The binder covers a patch of strands and loops on a staphylococcal nuclease-like protein from Phyllobacteriaceae. This surface mixes basic and acidic side chains with a few aromatic ones, and the binder is a helical miniprotein of 89 residues. Every structure and effect described here is predicted, and none comes from a binding measurement.

Target sequence: MPICGSGQRVNCVVDGDTIWINREKFRLEGFNAPEMNGSCDRERRLAVQARDELRRALNGHRFTIERNGQDRYGRTLATIRVEGRDVGQGLIRKGLAHEWRGFKENWC

Starting binder: SRERRRRRRKVRKLLKRLDEAIDIDLDNALDIAAEIIENKDKLYPDDGDAMAKLKRAIELAKEANAAIGKDDERARRVLRRILRILRQV

Folding the sequences together gives this model.
């Protein structure tokens, strides 16, 4: 599964919390990923690492998608599991995401 | 209050980041737009004109969300309209 480029998207990773599978976009929930356009160099670098780690965790593995409804902007919220484990928890263990506590935490 | 000033500074920073993101990463741009809307909802709850503009921005955000990855030029145009609206609130 590649990193998403321009044009039509089928199966690709956008960043640490957004992915396309079978032409459907999913926003992963339960954690805060650093932003690709974050406010400091550290956040931006961690965002690239989180994106690449999400891609690596899914490539070559069977995974499941749990759809959790939509947010107010129409984004489909989801949890993805590999071997029963939430990939978001894997990112947190590697320091590439924070546990969701109801607010966005500072990476800088 | 201190909290309102902090939120206004955060929003100004986010507006600059949204402007930059529209040309680089449309999904990130949409995320930033959503964050601005969430913060401005808290700043102007009793201002009917501001709330009407934010409602319009939400509808445009839905349109941008649907266009990203399918018609990126349309998504970019819609996100620029959102930016213009959010600067007016």

At the outset, the binder's second helix supplies most of the contacts, including salt bridges from its Asp31 to target Arg27 and Arg75. The third helix lies against the target's Arg72–Gly74 stretch, and the first reaches target Asn37. Each variant is made from, and compared with, the best design so far, called the parent. Mutations always refer to the binder.

Arg17Gln changes a first-helix residue that hydrogen-bonds to the backbone of target Asn37. Predicted binding is about the same, and the parent stays. Gln17 only grazes Asn37, which suggests that this hydrogen bond adds little in the starting design.

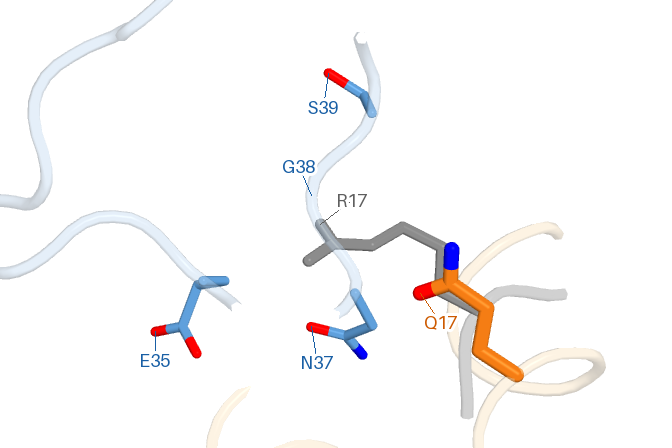
Arg17Gln near target Glu35, Asn37, Gly38 and Ser39, with the old side chain gray, the new one orange and target residues blue. Throughout, dashed lines are the polar contacts of just the one model drawn; the text follows the consensus of the predictions, so the two can differ.

Asp27Ala removes a second-helix carboxylate that forms salt bridges with target Arg9 and Lys25 and rests on Val14. The variant is a poorer predicted binder and is set aside. Ala27 touches target Trp20 instead, and a methyl group probably cannot make up for the lost ion pairs.

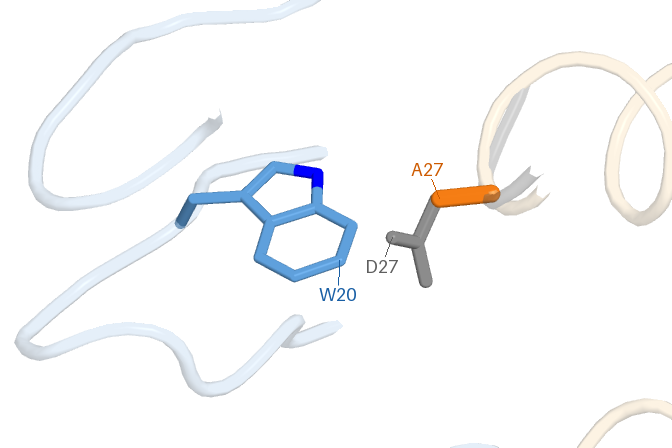
Asp27Ala beside target Trp20, with the old binder laid onto the new pose.

Leu30Lys/Asp41Ala alters two second-helix residues: Leu30 brushes target Lys25 and Arg75, while Asp41 pairs with target Arg72. The combination is expected to hurt and is dropped. Lys30 brings positive charge close to its two basic neighbors, and Ala41 has no lasting contact. Repulsion, the missing salt bridge or both could be responsible.

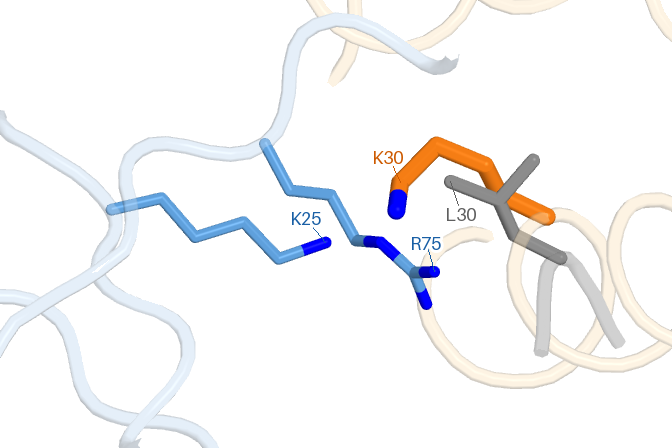
Leu30Lys with target Lys25 and Arg75.

In Arg17Tyr/Ile58Asp, the arginine bonded to target Asn37 is replaced along with a third-helix isoleucine lying against target Arg72 and Tyr73. This variant comes out behind in the prediction. Tyr17 rests on Asn37, and Asp58 gains a salt bridge to Arg72 and a hydrogen bond to Tyr73. However, binder Glu38 loses those same two interactions, so the new acid may merely displace an existing one while giving up a hydrophobic side chain.

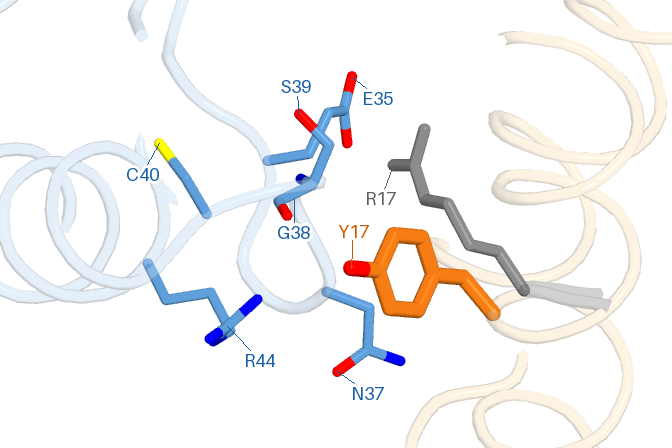
Arg17Tyr near target Glu35, Asn37, Gly38, Ser39, Cys40 and Arg44.

Asp41Gly takes away the side chain that pairs with target Arg72. The prediction is essentially unchanged, so the parent remains. Gly41 makes no stable contact, implying that this salt bridge is dispensable, perhaps because binder Glu38 also engages Arg72. In hindsight, Lys30 becomes the likelier culprit in Leu30Lys/Asp41Ala.

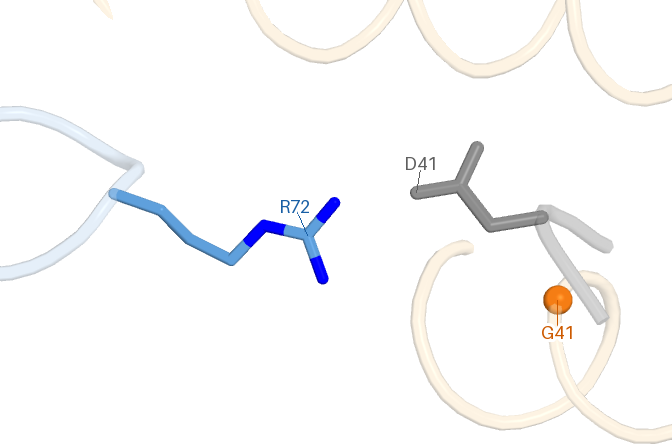
Asp41Gly beside target Arg72.

Glu20Lys/Asp41Glu reverses a first-helix charge that has no regular target partner and lengthens the acid facing target Arg72. The result is a better predicted binder and becomes the parent. Lys20 also stays clear of the target, while Glu41 keeps the bridge to Arg72 and binder Glu38 gives up its own. Glutamate's longer reach and greater helix propensity may help, as may the altered overall charge, but the two mutations cannot be separated.

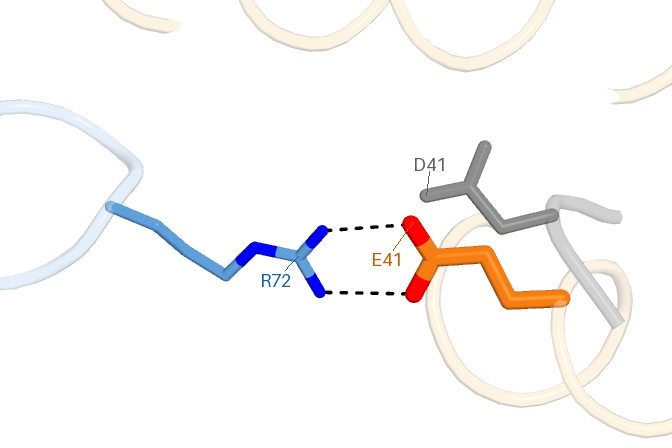
Asp41Glu with target Arg72.

In this parent, binder Arg17 forms a salt bridge with target Glu35 in addition to its bond to Asn37, and the binder's own Glu35 sits near that same target acid. Arg17Asp/Glu35Asp changes both and is predicted to diminish binding. Asp17 has no persistent contact, and Asp35 still faces a like charge. The pose shifts, creating salt bridges elsewhere but breaking the one from binder Asp31 to target Arg27 and the backbone hydrogen bond from binder Ala34 to target Tyr73. The new pairs apparently do not repay these losses.

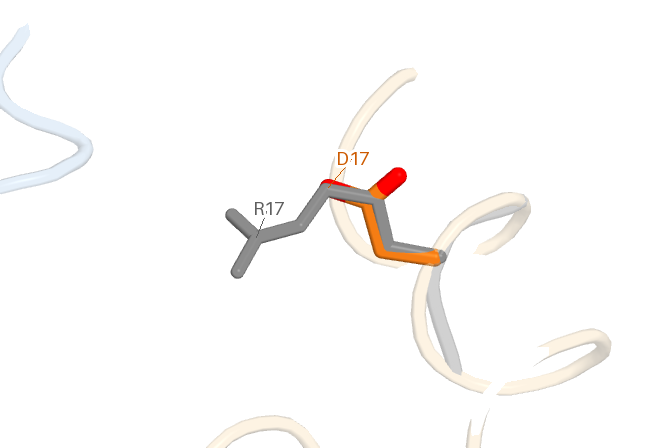
Arg17Asp with the old binder laid onto the new pose and no target residue close enough to draw.

Asp27Ala/Glu41Asn neutralizes the acid paired with target Arg9 and Lys25 and the one paired with target Arg72. The variant is expected to be a much weaker binder and is discarded. It cannot be placed reliably on the target, so its contacts are unknown. Removing ion pairs at both ends of the second helix may leave too little to orient it.

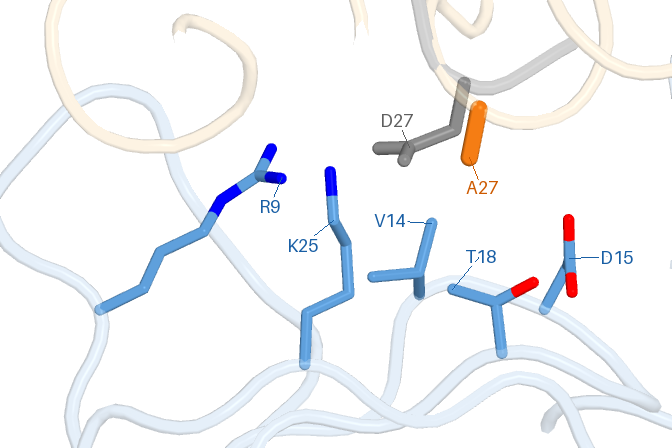
Asp27Ala near target Arg9, Val14, Asp15, Thr18 and Lys25.

Arg17Glu reverses the charge of the residue that touches target Glu35 and Asn37. It comes out behind the parent in the prediction. Glu17 holds on to neither partner, as might be anticipated for an acid replacing the basic half of a salt bridge.

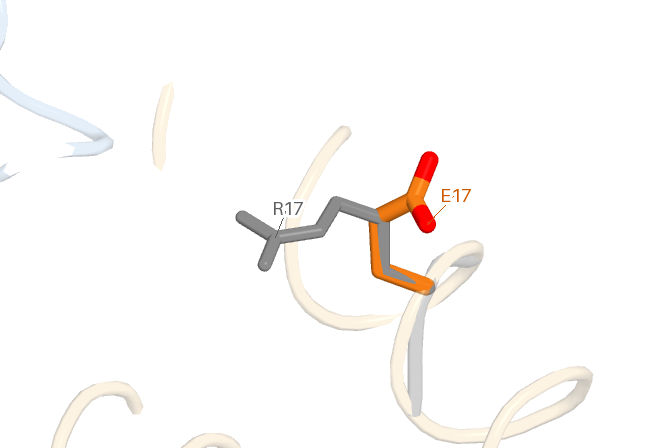
Arg17Glu with the old binder laid onto the new pose and no target residue within drawing range.

Glu38Gln/Glu41Arg replaces one glutamate that lies against and hydrogen-bonds to target Tyr73, and another that pairs with target Arg72. A poorer predicted binder results. Gln38 loses touch with the target, Arg41 confronts Arg72 with a like charge, and the backbone bond from binder Ala34 to Tyr73 disappears. This basic loop seems to prefer acidic neighbors.

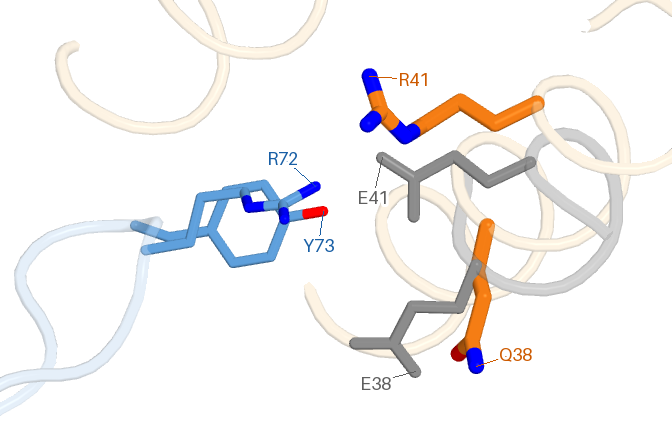
Glu38Gln/Glu41Arg with target Arg72 and Tyr73.

Glu38Leu/Asn65Ile puts hydrophobic residues at two polar positions. Glu38 bonds to target Tyr73, while Asn65, in the third helix, hydrogen-bonds to target Lys25 and the Gly74 backbone and rests on Arg75. The pair is predicted to diminish binding sharply. Leu38 scarcely reaches Tyr73, Ile65 simply leans on Gly74, and binder Lys62 leaves Tyr73. Neither new side chain can hydrogen-bond, which probably leaves polar target groups without partners.

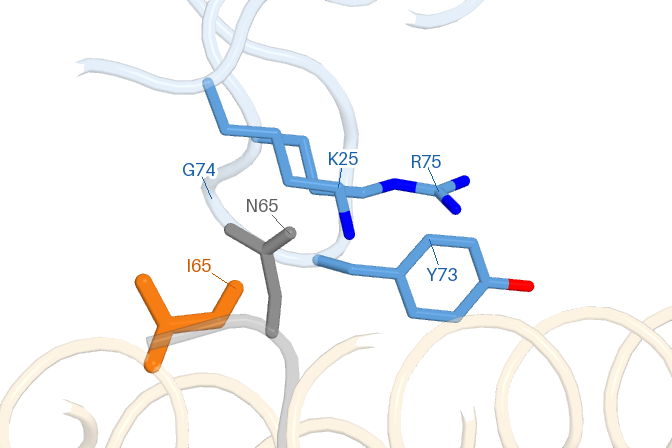
Asn65Ile among target Lys25, Tyr73, Gly74 and Arg75.

Arg17Ile puts a branched hydrocarbon in place of the arginine that engages target Glu35 and Asn37. It is expected to hurt, and the parent is retained. Ile17 sits against Asn37 without a salt bridge or hydrogen bond. Since glutamine was tolerated in the starting design, the position seems to suit a long polar side chain that is not acidic.

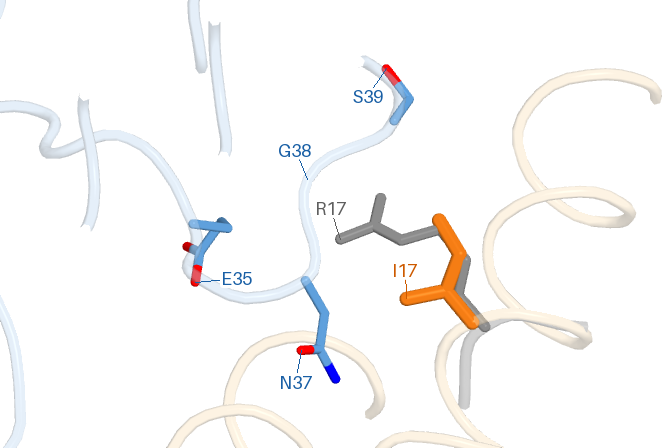
Arg17Ile near target Glu35, Asn37, Gly38 and Ser39.

Asn28Glu adds charge to a second-helix residue that touches and hydrogen-bonds to target Asn37. The variant is expected to be a weaker binder and is not kept. Glu28 actually makes more contacts, lying along target Glu35, Met36 and Asn37 and bonding to the backbone of the latter two. Its carboxylate comes close to that of Glu35, however, and repulsion plausibly outweighs the gains.

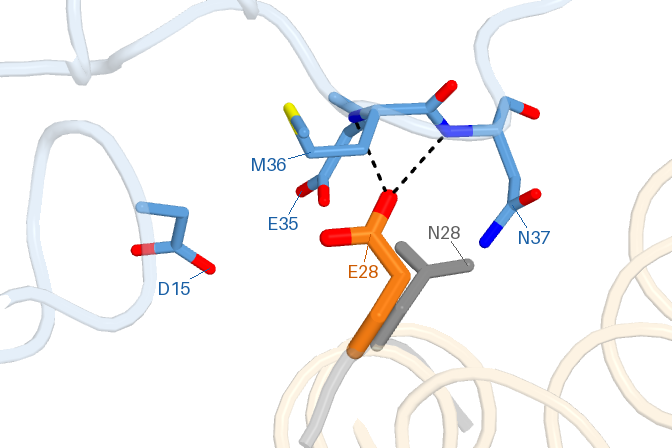
Asn28Glu with target Asp15, Glu35, Met36 and Asn37.

Asp27Pro/Asn65Arg replaces the acid bridging target Arg9 and Lys25, together with the amide contacting target Lys25, Gly74 and Arg75. It comes out far behind in the prediction, with no dependable binding pose. Proline offers no charge and restricts the backbone, while arginine would bring bulk and positive charge to an already basic spot. Either could be at fault.

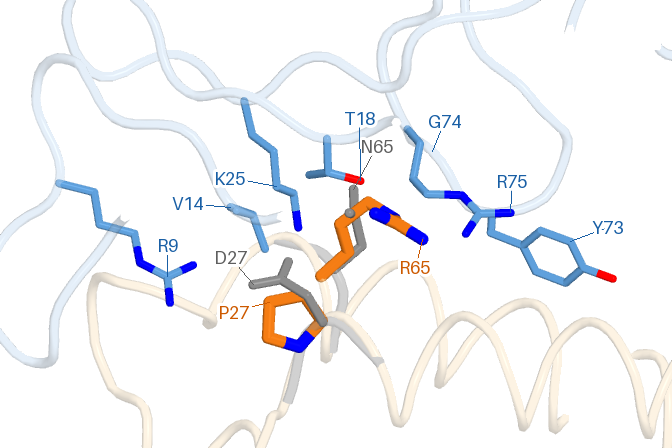
Asp27Pro/Asn65Arg laid onto the parent's pose, near target Arg9, Val14, Thr18, Lys25, Tyr73, Gly74 and Arg75.

Lys70Arg changes a loop residue that rests on target Trp20. It is predicted to boost binding and is carried forward. Arg70 stays on Trp20 and hydrogen-bonds to the backbone of target Arg23, and its own backbone bonds to target Gln8, although binder Asp27 loses its bridge to Lys25. The flat guanidinium group, with its several hydrogen-bond donors, likely suits a site offering both an aromatic ring and exposed backbone.

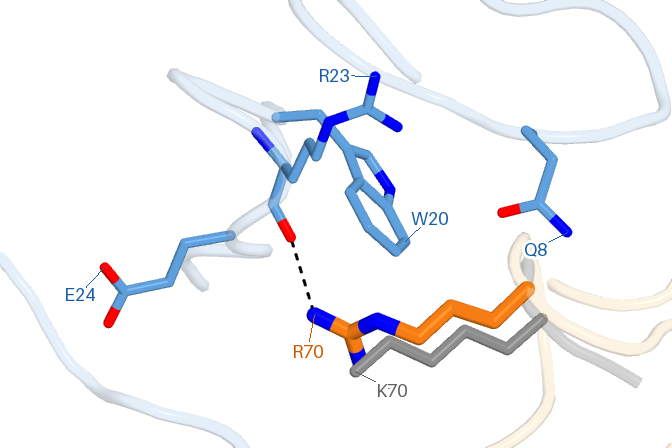
Lys70Arg with target Gln8, Trp20, Arg23 and Glu24.

Asp25Phe/Asp27Lys replaces a loop aspartate with no consistent target contact and the aspartate that now pairs with target Arg9 and touches Val14. The variant comes out ahead in the prediction and takes over as parent. Phe25 lies against target Asn37. Lys27 keeps the Val14 contact and forms salt bridges with target Asp15 and Asp17, despite the nearby target Arg27. Binder Asp31 no longer crowds Asp15, and the backbone of binder Ile68 gains a bond to target Lys25, while Arg70 lets go of Gln8. Position 27 apparently can find partners of either charge, though the gain cannot be assigned to one mutation.

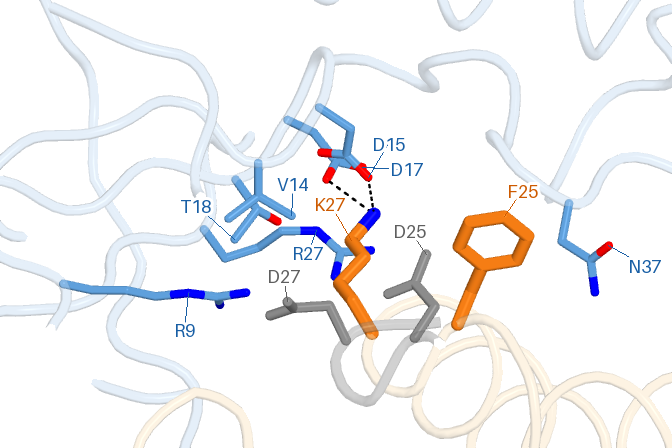
Asp25Phe/Asp27Lys with target Arg9, Val14, Asp15, Asp17, Thr18, Arg27 and Asn37.

Ala34Ile enlarges a second-helix residue that nestles against target Tyr73 and hydrogen-bonds to it through the backbone. This is a far poorer predicted binder, and the parent stands. Ile34 still touches the ring, but the hydrogen bond is gone and binder Lys27 comes off target Val14. The branched side chain probably prevents the helix from approaching closely enough.

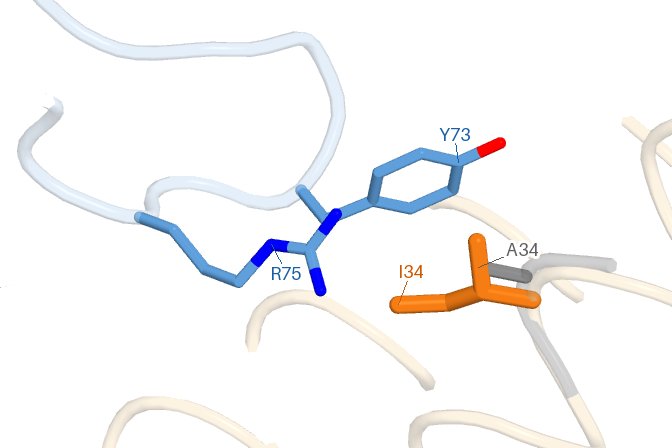
Ala34Ile beside target Tyr73 and Arg75.

Lys27Arg keeps the positive charge on the residue that touches target Val14 and pairs with Asp15 and Asp17. It is expected to hurt badly and is not adopted. The new arginine loses both salt bridges and lies near target Arg9 and Lys25, while binder Asn65 loses contacts with Lys25 and Arg75. The larger head group may not fit where lysine does, leaving its charge among other positive groups.

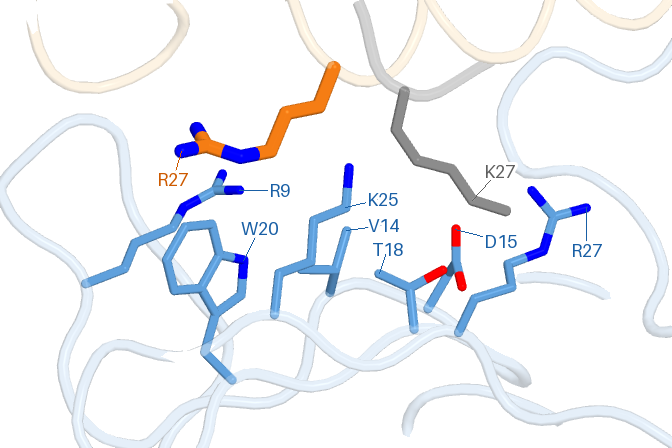
Lys27Arg among target Arg9, Val14, Asp15, Thr18, Trp20, Lys25 and Arg27.

The best design overall carries Glu20Lys/Asp25Phe/Asp27Lys/Asp41Glu/Lys70Arg. It is a much better predicted binder than the starting design, and its interface is modelled with confidence.

Final binder: SRERRRRRRKVRKLLKRLDKAIDIFLKNALDIAAEIIENKEKLYPDDGDAMAKLKRAIELAKEANAAIGRDDERARRVLRRILRILRQV

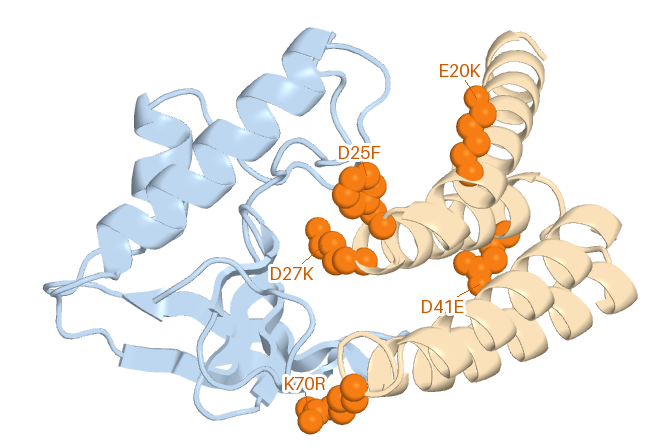
The final complex, with the target pale blue, the binder pale orange and side chains that differ from the start as orange spheres.

The predictions favor a binder that closely surrounds target Tyr73, with a small alanine at position 34, a hydrogen-bonding glutamate at 38, and packing from Ile58, Ala61 and Lys62. Binder Asn65 supplies polar contacts around target Lys25 and Gly74, and binder Asp31 pairs with target Arg27 and Arg75, though it is never varied. Glutamate at 41 complements target Arg72, but an acid there appears optional.

Elsewhere, the predictions favor lysine at 27 to reach target Asp15 and Asp17, accompanied by phenylalanine at 25 against target Asn37. Arginine suits position 70 on target Trp20 and position 17 beside target Glu35. They argue against bulk at 34, alanine or arginine at 27, and an acid at 17 or 28. Less certainly, because these changes come in pairs, they also disfavor positive charge at 30 or 41, an acid at 58, and hydrophobic replacements at 38 and 65.